# Nanobody mutants against a nitroreductase domain-containing protein

Target, a nitroreductase domain-containing protein from Fibrobacter: MKLKTFLALALACCTFAFATAKPELAKTIKFDAPPKALKTDVMDALQNRKSAQGFTEKVVSYKEIGNILWAANGINRPETGHRTAPSALNKQDVDLYVFTTQAAYKYDPKAHAMNLVVEGDNRALFTERMKTPVIILLVSDVSKFTRGDAESQKMTGAMDAGIVSENISIYCAGAKIDTRVRASMDKTGLQKLLGLNEKQIPMLNHAVGYEK

Starting nanobody, numbered sequentially along the chain: EVQLLESGGGEVQPGGSLRLSCAASGFTLKFNFVSWYRQAPGKQREWVSTILVMDGTEYAESVKGRFTISRDNAKNTLYLQMSSLRAEDTAVYYCAKPEKNNPVGFKKASDMAYWGQGTLVTVKP

Predicted complex (target, then binder):
């Protein structure tokens, strides 16, 4: 009786202390190299790919985030700087931002890391009903295109974002991570939040997590 | 604890210049929105300028072209460089921070959660 009561109080104390701690956010999160292989092959990933219908509270680890970011648009040819995703004239216009409960980060392909951009949970900018652990935002910097008018450049950036997005979908299917791609979001709010200009256009976002 | 401490106020002739400073502690300036507000005698606090992340800046129309907001991330210090000062710029100047970074909620005093004590700027008639 007395020992069980003492342990319960000690546990409550420990959980309360952890709940009130506010650790300083790391300014840079470096990722381990991507895996050499998954247990599933590309045909299995394609067969199993689906749009998630909802997510649990299960945490998506930084290791898994780094693997997804590399698959999406990482450098796979270091000598030339070519990416896992093709882009129009190799302009490499698509940047990746990661939204968590704590902050928004920007992927740095050269460092294979993500850098803190702004503190705080801003996942509501993707919808009021979004309840996902991690959101990956795909932004096309259409200023990198030198041809076409503004509308054709926006179209080109959207196509490049779609290519990056499908890399995320296929990788996640192979890695047994659940995801859903969406175009709906507060684009103007995201541009202001992240310090983007009008030519850095939010194109797509991926909710990432686990259904079970 | 979030703290903001303004300095650099004083008296100046019309057309003159001043630089205000705001030393910040309890948060990292680089990753947060921080604003200048001012309050003239008998008036409500009015928004002056905000620095956003990635050095994005916004200004009230009344100060655009005359005031420049900036920061020194190494010193965690916000600045307001004021030039071409006018009598209507006479006010107590405050730096302020919202509780959460909201891309549409930083231009009203009610959007702010933390305030400095202020520094007085007087532009002589």
């Amino acid at each position: 009786m007395k020992l069980k009561t003492f342990l319960a109080l000690a546990l409550a104390c420990c959980t309360f202390a952890f709940a009130t701690a506010k650790p300083e956010l790391a300014k840079t999160i470096k990722f381990d190299a991507p895996p050499k292989a998954l247990k599933t092959d590309v045909m299995d990933a394609l067969q199993n790919r689906k749009s998630a219908q909802g997510f649990t509270e299960k945490v998506v680890s930084y290791k898994e985030i780094g693997n997804i970011l590399w698959a999406a648009n990482g450098i796979n040819r270091p000598e030339t700087g070519h990416r896992t995703a093709p882009s129009a004239l190799n302009k490499q216009d698509v940047d990746l931002y990661v939204f968590t409960t704590q902050a928004a980060y920007k992927y740095d392909p050269k460092a294979h890391a993500m850098n803190l951009v702004v503190e705080g949970d801003n996942r509501a900018l993707f919808t009021e009903r979004m309840k996902t652990p991690v959101i990956i935002l795909l932004v096309s910097d259409v200023s990198k295109f030198t041809r076409g008018d503004a509308e054709s450049q926006k179209m080109t950036g959207a196509m490049d974002a779609g290519i990056v997005s499908e890399n995320i979908s296929i990788y996640c299917a192979g890695a047994k991570i659940d995801t859903r791609v969406r175009a709906s979001m507060d684009k103007t709010g995201l541009q202001k939040l992240l310090g983007l200009n009008e030519k850095q256009i939010p194109m797509l976002n991926h909710a990432v997590g686990y259904e079970k | 604890e979030v703290q903001l401490l303004e300095s650099g106020g004083g008296e100046v002739q019309p057309g003159g210049s001043l630089r205000l400073s705001c030393a910040a502690s309890g948060f990292t300036l680089k990753f947060n929105f921080v604003s200048w507000y001012r309050q003239a005698p008998g008036k409500q606090r009015e928004w002056v300028s905000t620095i956003l992340v990635m050095d994005g800046t916004e200004y009230a129309e009344s100060v655009k072209g005359r005031f420049t907001i900036s920061r020194d991330n190494a010193k965690n210090t916000l600045y307001l460089q004021m030039s071409s000062l006018r009598a209507e710029d006479t006010a107590v100047y405050y730096c302020a921070k919202p509780e959460k970074n909201n891309p549409v909620g930083f231009k009203k005093a009610s959007d702010m959660a933390y305030w400095g004590q202020g520094t007085l700027v007087t532009v002589k008639p």

All structures are computed models of the complex, and all binding outcomes are predicted from them rather than measured.

## F31→I

F31→I in CDR1 is expected to hurt binding relative to the parent, here the starting nanobody. F31 rests against target K27, L116, V117 and E119 and shares a backbone hydrogen bond with E119. Isoleucine keeps that bond but trades K27 for target V118, while binder N32 gains a hydrogen bond to E119. The flat ring may cover this surface better than a smaller, branched side chain. F31 is retained.

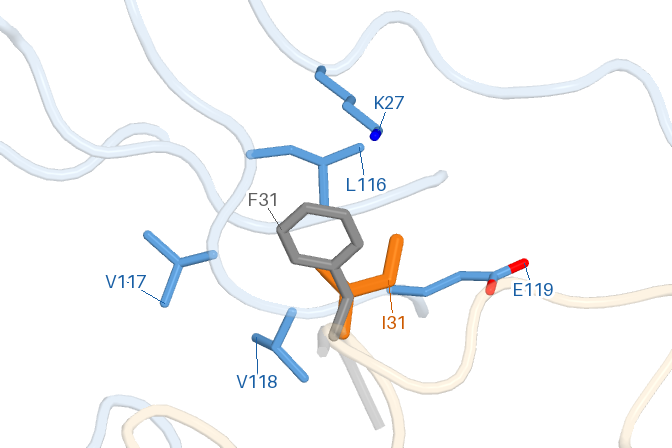
F31→I with target K27, L116, V117, V118 and E119, showing the old side chain in gray, the new one in orange and target residues in blue. Only one of the repeated predictions is pictured each time, with dashes for its possible hydrogen bonds; the text counts only contacts that most of the models share.

## F31→M, L52→Y and P103→L

Together, F31→M, L52→Y and P103→L are expected to hurt greatly. In the parent, F31 covers the target strand around V117, L52 lies against target K192, and P103 nestles among target L125, G189, K192 and L193. The mutant alters all three CDRs and has no reliably modeled position on the target, so the loss cannot be assigned to one mutation. None is kept.

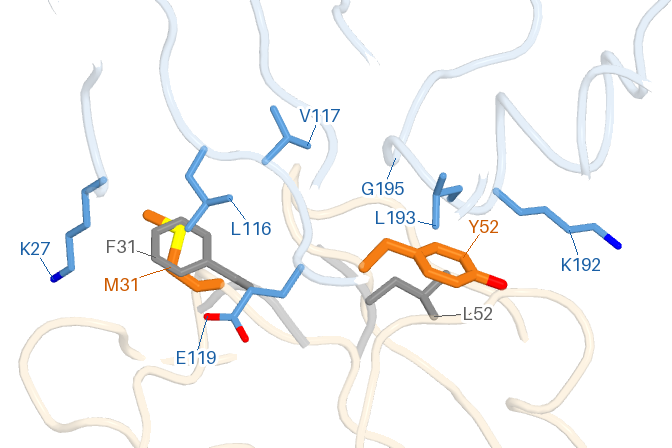
F31→M and L52→Y with target K27, L116, V117, E119, K192, L193 and G195.

## K30→E

The charge reversal K30→E in CDR1 is expected to help. The lysine only grazes target V117, and the glutamate grazes both V117 and target K27. No salt bridge appears, but a negative charge near K27 plausibly turns repulsion into attraction at the edge of the interface. This mutant becomes the parent.

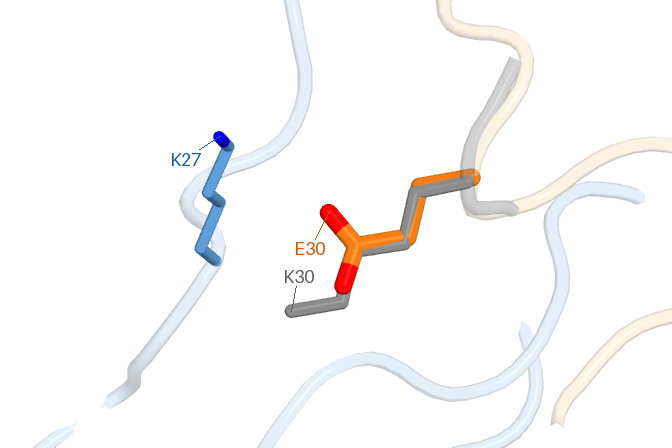
K30→E beside target K27.

## V53→Y, E58→D and P103→L

Combining V53→Y, E58→D and P103→L is expected to hurt severely, and the parent stands. There, V53 contacts target V118 and L194, E58 forms a salt bridge with target K192, and P103 sits against the helix bearing that lysine. Larger side chains at 53 and 103 could crowd the interface, and aspartate has less reach than glutamate, but the mutant's placement is too uncertain to distinguish these effects.

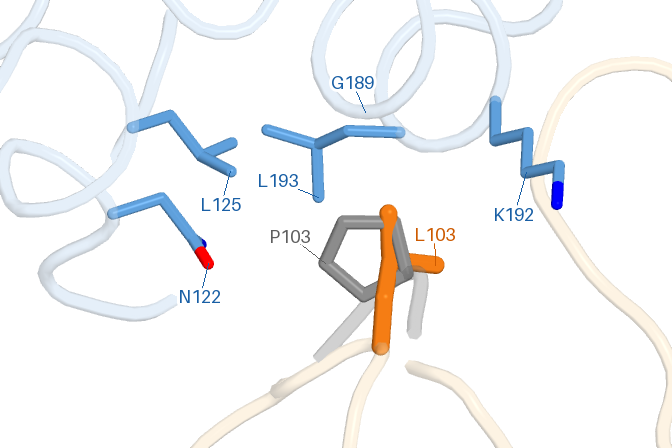
P103→L with target N122, L125, G189, K192 and L193.

## F31→Y, L52→Q and V53→Y

The mutations F31→Y, L52→Q and V53→Y are expected to hurt substantially and are not carried forward. Each adds a polar group where the parent uses a nonpolar side chain: F31 against target L116 and V117, L52 against target K192, and V53 against target V118 and L194. Burying those groups may be costly, although no dependable complex emerges to show it.

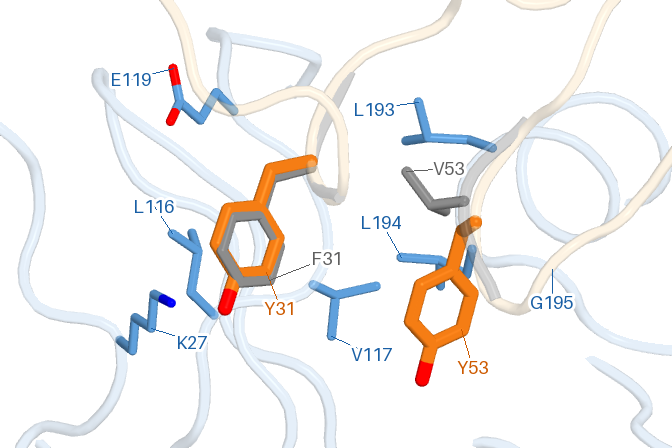
F31→Y and V53→Y, overlaid on the parent's pose, with target K27, L116, V117, E119, L193, L194 and G195.

## F31→L, F33→V and V53→Y

Introducing F31→L, F33→V and V53→Y is expected to hurt greatly. CDR1 loses two aromatic rings, one covering the target strand and one touching target L193, while CDR2 gains bulk beside target V118 and L194. Gaps and crowding could both contribute, but the new contacts cannot be modeled with confidence. The parent is unchanged.

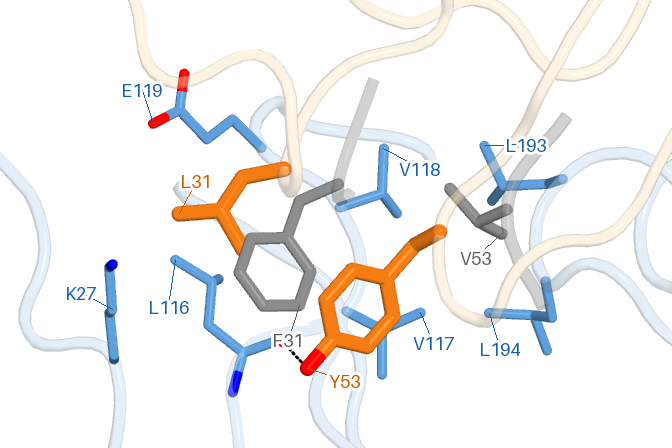
F31→L and V53→Y with target K27, L116, V117, V118, E119, L193 and L194.

## E58→R

On its own, E58→R in CDR2 is expected to hurt sharply. The salt bridge to target K192 gives way to a glancing contact between two positive residues. Binder F106 also loses its contact with K192, and a new one between binder V53 and target V117 does not compensate. Charge pairing with this lysine appears important, and E58 stays.

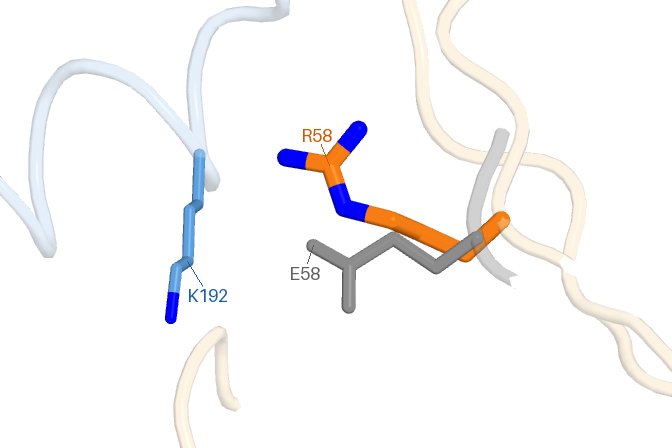
E58→R beside target K192.

## M54→R, K100→R and G105→K

As a set, M54→R, K100→R and G105→K are expected to help, and all three enter the parent. In CDR2, M54 only brushes target V117, L194 and G195. Arginine settles against V117 and G195 and forms hydrogen bonds with target Y97 and the L194 backbone, despite the nearby positive charge of target K106. In CDR3, R100 just reaches target D121, which K100 did not, and position 105 has no stable contact before or after. R54 shows the clearest structural change, but its contribution is not isolated.

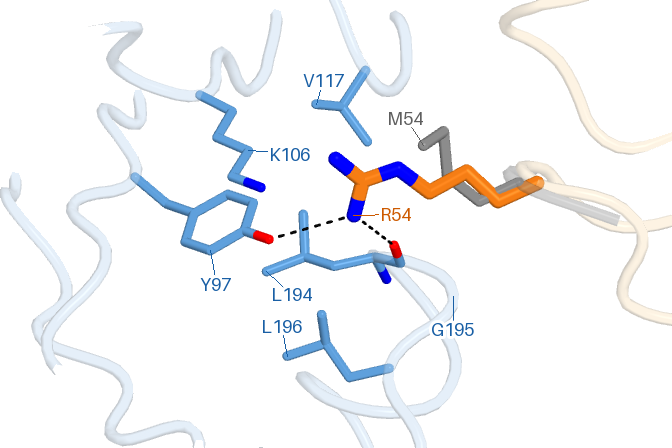
M54→R with target Y97, K106, V117, L194, G195 and L196.

## F31→T and F33→K

The CDR1 pair F31→T and F33→K is expected to hurt severely and is discarded. Threonine offers much less surface than phenylalanine to target L116 and V117, and lysine brings a charge to the position that meets target L193. Lost hydrophobic packing is a reasonable inference, though the mutant yields no trustworthy binding geometry.

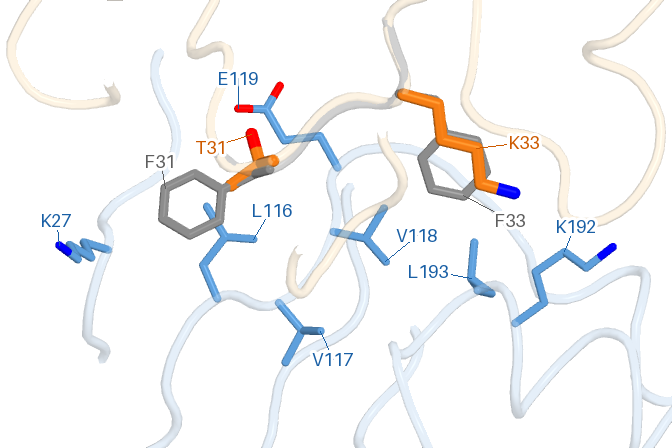
F31→T and F33→K, overlaid on the parent's pose, with target K27, L116, V117, V118, E119, K192 and L193.

## R54→Q and V104→Y

Pairing R54→Q with V104→Y is expected to help. Glutamine gives up the arginine's hydrogen bonds and only skims target V117, L194 and G195, but it also removes a like charge near target K106. In CDR3, where V104 has no lasting contact, tyrosine lies against target D186 and G189 and forms hydrogen bonds with D186 and the G189 backbone. The gain may reflect this wider interface, relief of repulsion, or both. The double mutant becomes the parent.

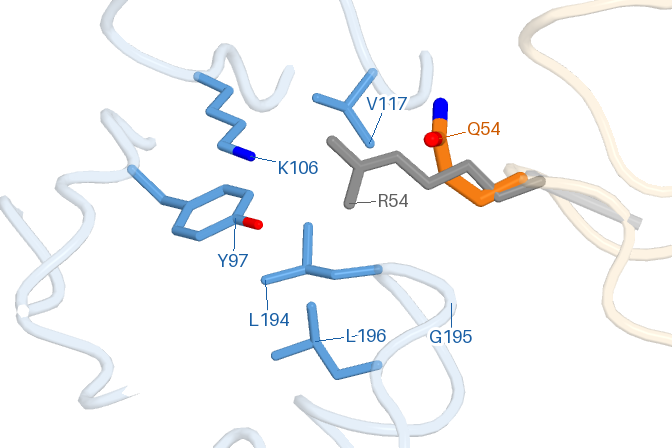
R54→Q with target Y97, K106, V117, L194, G195 and L196.

## N101→Y

N101→Y in CDR3 is expected to hurt greatly. The asparagine touches target V118 and forms a hydrogen bond with the target E119 backbone, while its own backbone bonds to target N122. With tyrosine, the nanobody cannot be placed reliably. The ring is probably too large to reproduce this compact polar arrangement, and N101 is retained.

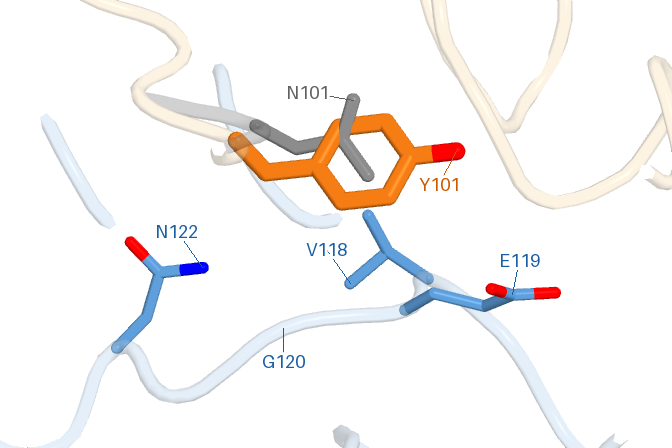
N101→Y, overlaid on the parent's pose, with target V118, E119, G120 and N122.

## F33→M and Y104→Q

Made together, F33→M and Y104→Q are expected to hurt substantially, so neither is kept. Flexible side chains replace the rings that meet target L193 and target D186 and G189, respectively. Methionine remains hydrophobic and glutamine can still form hydrogen bonds, which suggests that shape matters at one or both sites. The modeled complex is too uncertain to say which.

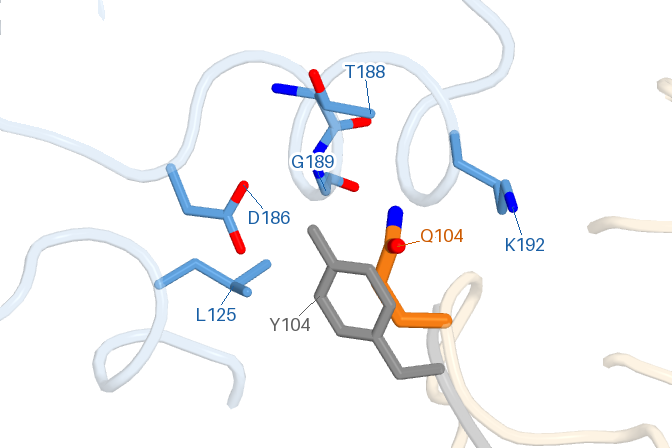
Y104→Q, overlaid on the parent's pose, with target L125, D186, T188, G189 and K192.

## V53→Y

The single mutation V53→Y is expected to hurt severely. Valine fits against target V118 and L194, whereas tyrosine keeps L194 but shifts from V118 to target V117. The space between strand and helix seems to suit a small hydrophobic residue, and this mismatch may also contribute to the losses in the three earlier mutants containing Y53. The parent keeps valine.

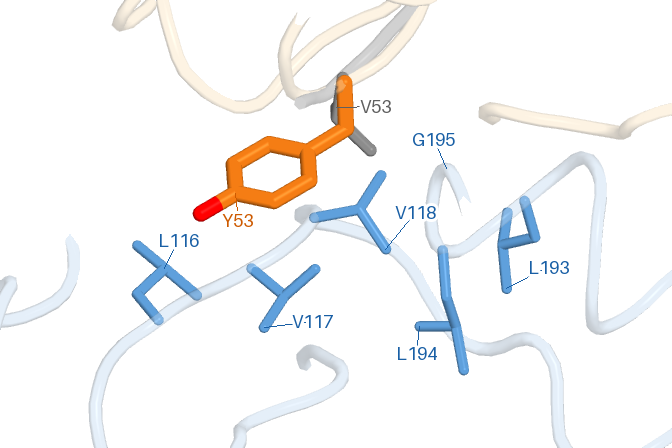
V53→Y with target L116, V117, V118, L193, L194 and G195.

## D55→G

D55→G in CDR2 is expected to make little difference to binding. Neither residue engages the target consistently. Neighboring binder Q54 sits more firmly against target L194 in the mutant, but with no evident benefit, and the parent retains D55.

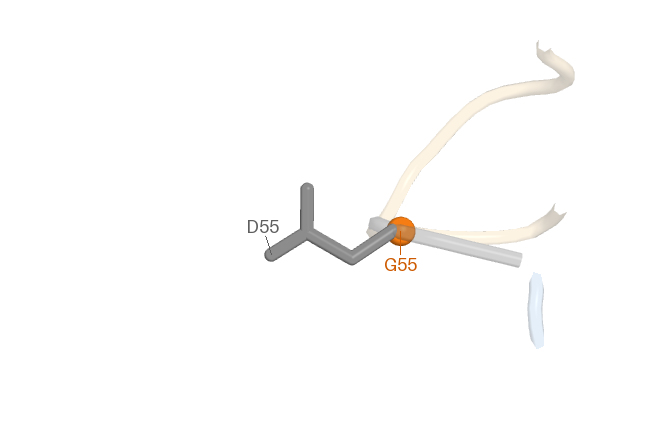
D55→G, with no target residue close enough to be drawn.

## P103→L

By itself, P103→L in CDR3 is expected to hurt greatly. Leucine preserves the contacts with target L125, G189 and K192 and adds a backbone hydrogen bond to target N122, but loses target L193. Its neighbors shift too: binder N101 loses its packing against target V118, and binder Y104 loses its packing against target D186 and its bond to the G189 backbone. A new salt bridge from binder E99 to target K22 does not offset this, nor do contacts of N101 with target E119 and Y104 with L125. Proline's rigid ring likely holds the loop in a shape that serves several residues at once. The mutation is not kept.

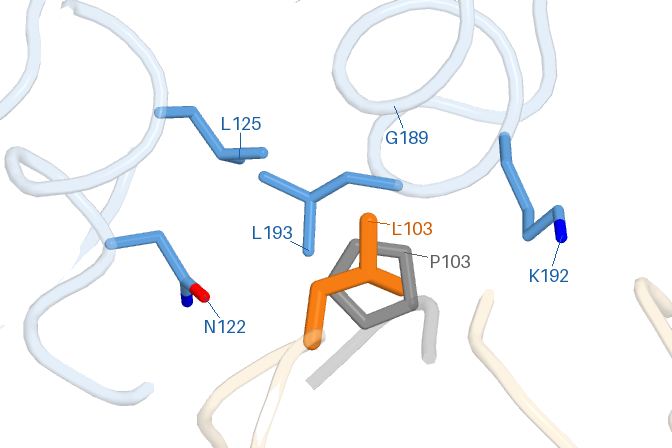
P103→L with target N122, L125, G189, K192 and L193.

## K30→E, M54→Q, K100→R, V104→Y and G105→K

The best design carries these five mutations, which together are expected to help greatly relative to the starting nanobody.

Final nanobody: EVQLLESGGGEVQPGGSLRLSCAASGFTLEFNFVSWYRQAPGKQREWVSTILVQDGTEYAESVKGRFTISRDNAKNTLYLQMSSLRAEDTAVYYCAKPERNNPYKFKKASDMAYWGQGTLVTVKP

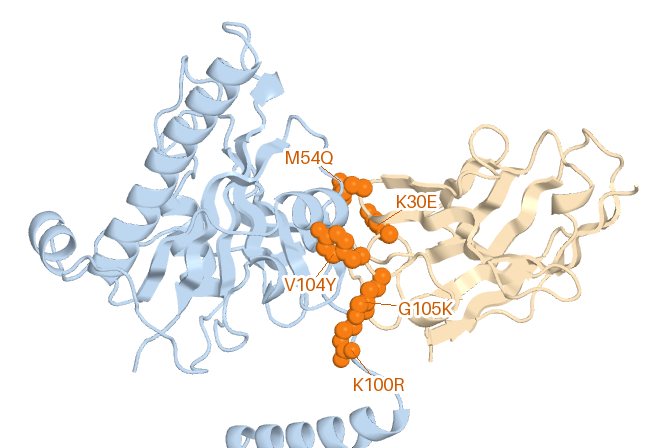
The final complex, with the target in pale blue, the binder in pale orange and side chains that differ from the start as orange spheres.

The predictions favor a binder that spans the target's L116–E119 strand and its T188–L194 helix. On the strand side, they favor phenylalanine at binder position 31 and a compact, hydrogen-bonding asparagine at 101, with a small hydrophobic valine at 53 bridging to the helix. On the helix side, binder F33 and a rigid P103 meet target L193, while L52, F106 and an acidic E58 surround target K192. At the rim, glutamate is preferred to lysine at binder position 30, and tyrosine at 104 is favored in combination with a neutral glutamine at 54. The separate value of binder R100 and K105 is unresolved.

The predictions disfavor a positive charge at binder position 58, a bulky ring at 53 or 101, leucine in place of P103, and mutants that strip the aromatic rings from positions 31 and 33.